Reshaping a small binder against a Hint domain protein

The surface this binder covers is made of a few short strands, rich in valine, and the loops beside them, including a serine-bearing stretch near the start of the chain. It belongs to a Hint domain-containing protein from Pontibacter aydingkolensis, and the binder is a helical miniprotein of 65 residues. Every structure and binding outcome here comes from prediction, with nothing measured.

Target: MENGFQCSSEGTCLVAGTMVKMADGTEKMIEHLVVGDELESYDIATLDKDNESLEYVKNWNVAELQHAPVTAKIKSIEEFPVVGIYDFNSGALQSTADHAHFVYSDGAYRFKQSRDVAVGDALVKVDGTTEEITSIEVLMIKRPVYKIDVEEYDVYCGNGYITHNPIIKGDQPVIP

Starting binder: MRELIREMERILRSGMPPVEQFFEIERRFFRRGRGKEYMEAANAAADSNSPEPFNQRVLEYLRRQ

At the outset, the binder's second helix lays Val19, Phe22, Phe23, Glu26 and Phe30 against the target. Its third helix, the following loop and its fourth helix cover target Val83, Met140 and Lys142. In what follows, the changed residues are always the binder's.

The first design combines E26L and D47E. Glu26 rests on target Cys7 and hydrogen bonds to Ser8, while Asp47 forms a salt bridge with target Lys142. The result is a large predicted loss, with no reliable placement of the binder. Leucine cannot make side-chain hydrogen bonds, which may matter, though the longer acid at 47 could also contribute.

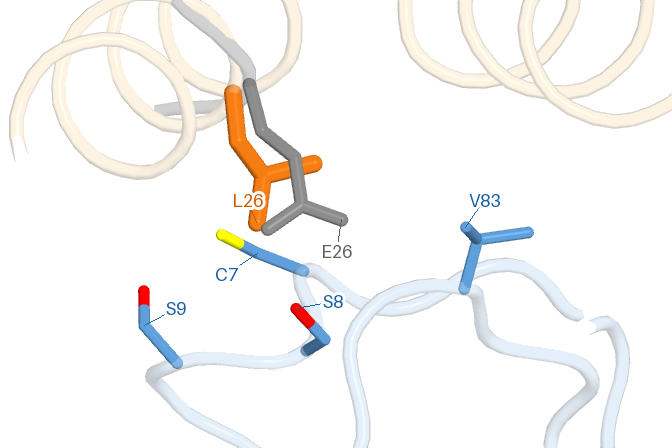
E26L laid onto the earlier pose near target Cys7, Ser8 and Ser9, with the old side chain gray, the new one orange and target residues blue. These views use one predicted model apiece and draw its polar contacts as dashes; the text follows the consensus of the predictions, so the two can differ.

Next come F22W and D47R. Phe22 lies against target Val83, Gly84 and Met140, and Asp47 pairs with Lys142. Again the predicted loss is large and the binding position uncertain. Tryptophan may crowd its site, and arginine would put a positive charge beside the lysine.

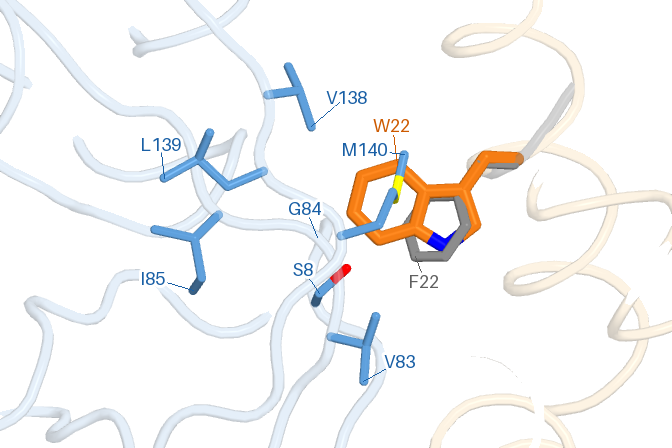
F22W laid onto the earlier pose, near target Val83, Gly84 and Met140.

R34Y and N43D both alter the third helix, where Arg34 has no lasting target contact and Asn43 leans on target Lys142. They bring a predicted gain, making this the best design so far. Tyr34 stays off the target, while Asp43 forms a salt bridge with Lys142, a plausible source of the gain. The binder also shifts: Phe22 reaches target Ser9, Phe23 reaches Glu10, and Glu26 hydrogen bonds to Ser9. In this pose, Asp47 bonds to target Met140, backbone to backbone.

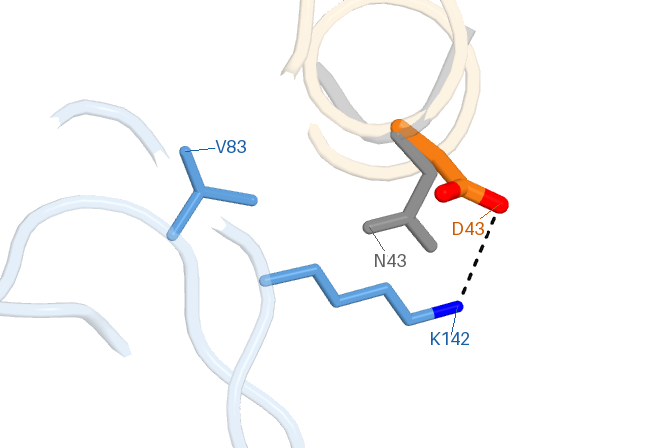
N43D with target Val83 and Lys142.

On that base, A42G and P51V replace an alanine that grazes target Val83 and a proline that rests on Met140. A predicted loss follows. Val51 keeps the methionine contact, but Gly42 has no steady partner. Glycine tends to loosen helices, so lost rigidity at either position may be the cost.

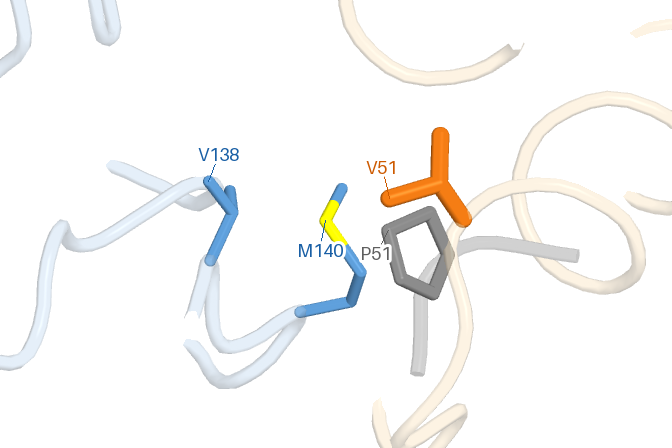
P51V with target Val138 and Met140.

The next design pairs F23A with E26P. Phe23 touches target Ser9, Glu10, Tyr86 and Ala97, and Glu26 hydrogen bonds to the side chain and backbone of Ser9. This gives a large predicted loss and no trustworthy complex. Alanine removes a broad ring, and proline probably disturbs the helix as well as giving up those bonds.

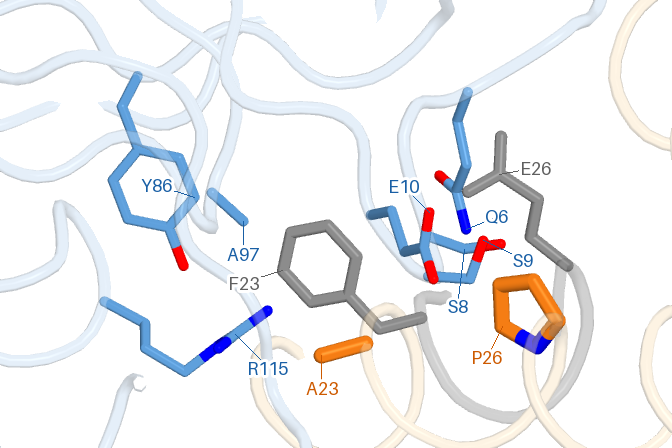
E26P and F23A near target Ser8, Ser9, Glu10 and Tyr86.

F22I and S50M change the ring that now spans target Ser9, Gly84 and Met140, along with a loop serine that brushes Met140. The predicted loss is large. Ile22 reaches only Met140, and Met50 finds no stable contact. Binder Arg27 loses its salt bridge with target Glu10, and the backbone bond at 47 also goes. A shorter, branched side chain may be unable to cover the site as phenylalanine does.

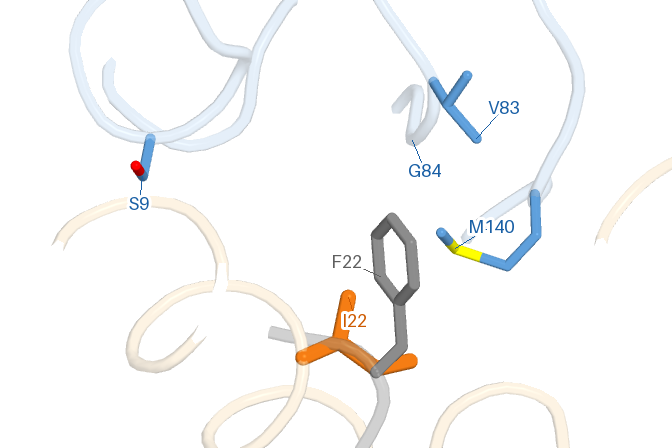
F22I with target Ser9, Val83, Gly84 and Met140.

E26Y and R27A replace the neighbors that bond to target Ser9 and Glu10. Together they produce a large predicted loss. The binder moves, with Tyr26 settling on Val174, Ile175 and Pro176 at the target's tail and Ala27 just reaching Val174. These greasy contacts seem a poor substitute for the polar ones.

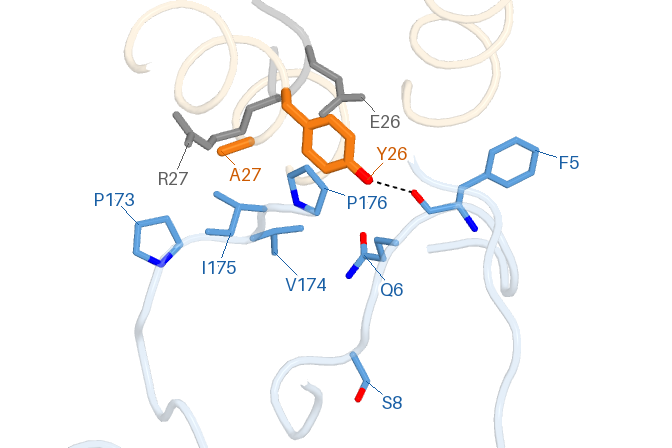
E26Y and R27A with target Ser8 and the tail from Pro173 to Pro176.

With F23M and P51K, the changes fall on the ring beside target Tyr86 and the proline on Met140. The outcome is a large predicted loss, and the binder has no dependable pose. Both new side chains are flexible where the old ones were rigid, which might explain it, but their effects cannot be separated.

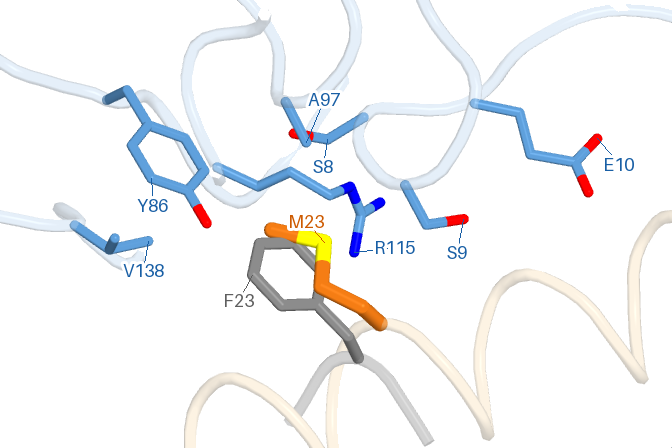
F23M near target Ser9, Glu10, Tyr86 and Ala97.

F23W and R27L alter that same ring and the arginine paired with target Glu10. This design shows a predicted loss. Trp23 keeps Ser9 and Tyr86 but no longer touches Glu10 or Ala97. Leu27 lies against Glu10, while binder Arg31 takes over the salt bridge. The larger ring may fit less well, and leucine cannot complement a charge.

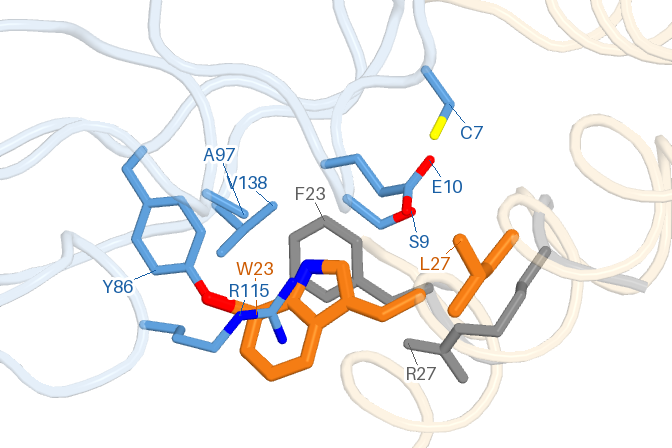
F23W and R27L with target Ser9, Glu10, Tyr86 and Ala97.

E26D shortens the acid bonded to target Ser9, and S48G trims a serine at the edge of Met140. The pair yields a predicted loss. Yet Asp26 keeps the hydrogen bonds to Ser9, and Gly48 and binder Asn49 gain backbone bonds to Met140. Asp26 packs less against Ser9, but the contacts offer no clear explanation.

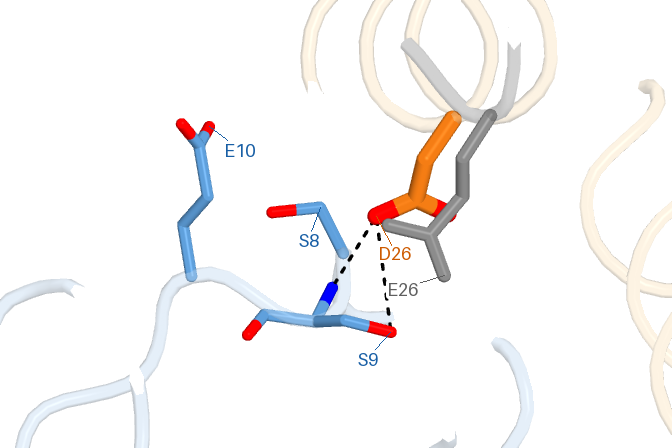
E26D with target Ser8, Ser9 and Glu10.

E26R and S50K put positive charges in place of the glutamate on target Ser9 and the serine near Met140. A large predicted loss results, without a well-defined binding position. Arginine might seem to suit nearby target Glu10, but its side chain cannot accept hydrogen bonds as glutamate does, which may matter more.

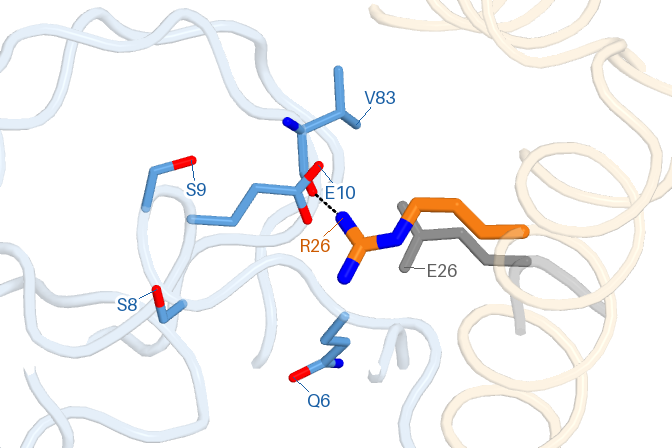
E26R near target Ser8, Ser9 and Glu10.

In the design with I25A and R27E, Ile25 has no regular target partner, while Arg27 sits between target Glu10 and Arg115, bridging to the former. Here too the predicted loss is large. Neither new residue holds a contact, and the binder slides, taking Phe22 off Ser9 and Phe23 off Glu10. Repulsion between Glu27 and Glu10 is a likely factor, and Ala25 may weaken the binder's own packing.

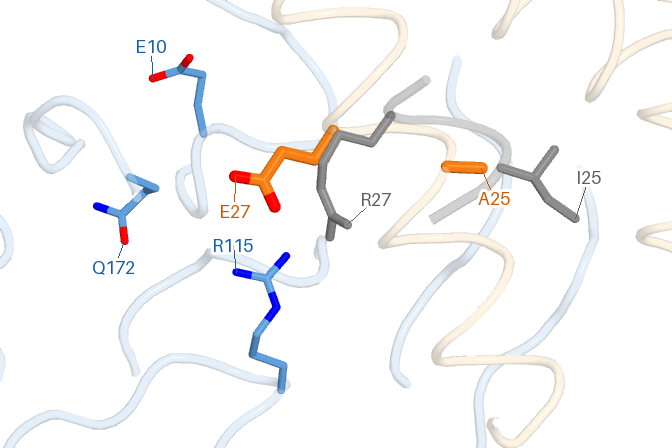
R27E and I25A with target Glu10 and Arg115.

F23H and D47G change the ring against target Ser9, Glu10, Tyr86 and Ala97, and the aspartate whose backbone bonds to Met140. This is a predicted gain, and it becomes the best design so far. His23 touches Glu10 and hydrogen bonds to Tyr86, suggesting that a compact polar ring suits this spot. Gly47 keeps the backbone bond, binder Ser48 adds another, and Pro51 reaches target Val138. Glycine may help the loop settle, so the credit could belong to either change.

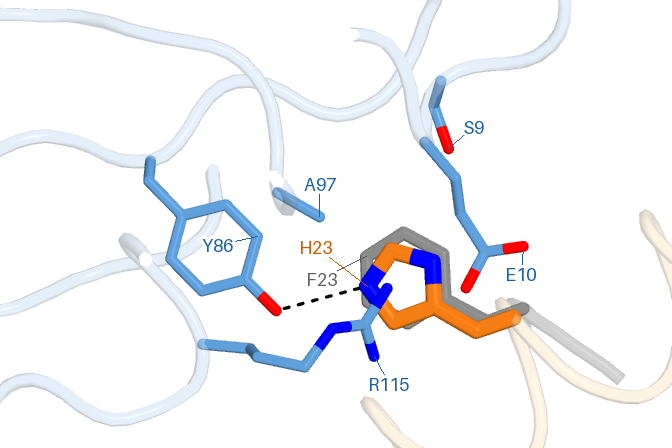
F23H with target Glu10, Tyr86 and their neighbors.

Building on that, D43T and P53A replace the aspartate bridging to target Lys142 and a proline with no steady target contact. The design earns a predicted gain and takes over as the best so far. Thr43 packs on Lys142 and hydrogen bonds to it, so a full charge appears unnecessary. Ala53 stays off the target but may steady the fourth helix. The recently added Ser48 and Pro51 contacts disappear, so the interface alone does not explain the gain.

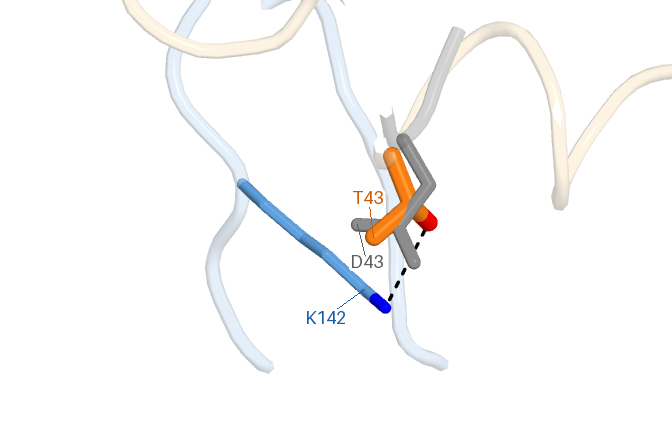
D43T with target Lys142.

R31E and M39L act on light contacts: Arg31 grazes target Phe5 and Pro173, and Met39 skims Pro81, Val82 and Val83. They lead to a predicted loss. Glu31 retains only a faint touch on Phe5, and Leu39 on Pro81. The longer original side chains may cover this rim better.

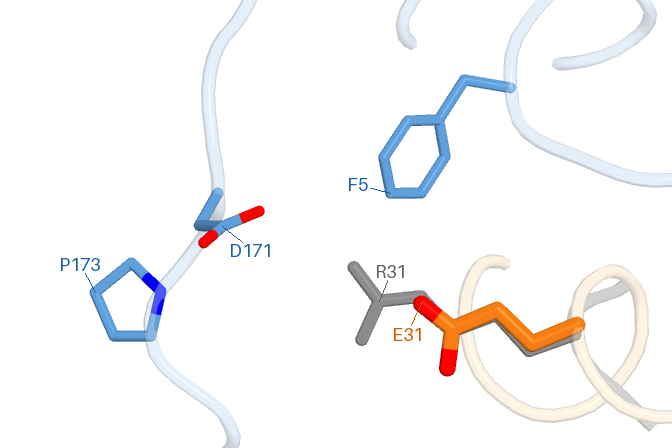
R31E with target Phe5, Asp171 and Pro173.

The best design overall carries F23H, R34Y, N43T (by way of aspartate), D47G and P53A. It shows a large predicted gain over the start, and its interface is modelled with confidence.

Final binder: MRELIREMERILRSGMPPVEQFHEIERRFFRRGYGKEYMEAATAAAGSNSPEAFNQRVLEYLRRQ

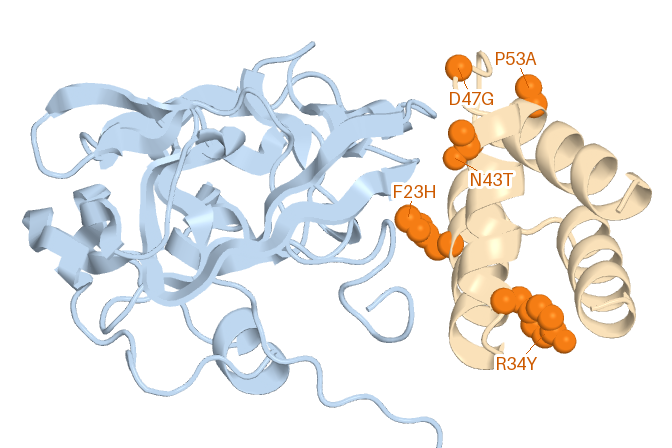
The final complex, with the target pale blue, the binder pale orange and side chains that differ from the start as orange spheres.

For this target, the predictions favor nonpolar cover over the strands and polar partners around them. On the binder, that means phenylalanine at 22 across target Gly84 and Met140, supported by Val19 on Val138, Ala42 on Val83, Pro51 on Met140, and Phe54 on Val83 and Met140. Near the start of the target chain, they favor binder Glu26 bonding to Ser9, Arg27 pairing with Glu10, and Phe30 resting on Cys7 and Ser8. Position 23 does best with a small ring that can hydrogen bond to target Tyr86, position 43 with a short polar partner for Lys142, and position 47 with a glycine whose backbone meets Met140.

The predictions lean against replacing Phe22, Glu26, Arg27 or Pro51, against alanine, methionine or tryptophan at 23, and against long charged side chains at 47. Since every design makes two changes at once, these preferences remain inferences, best supported at 26 and 27, where several different replacements all accompany predicted losses.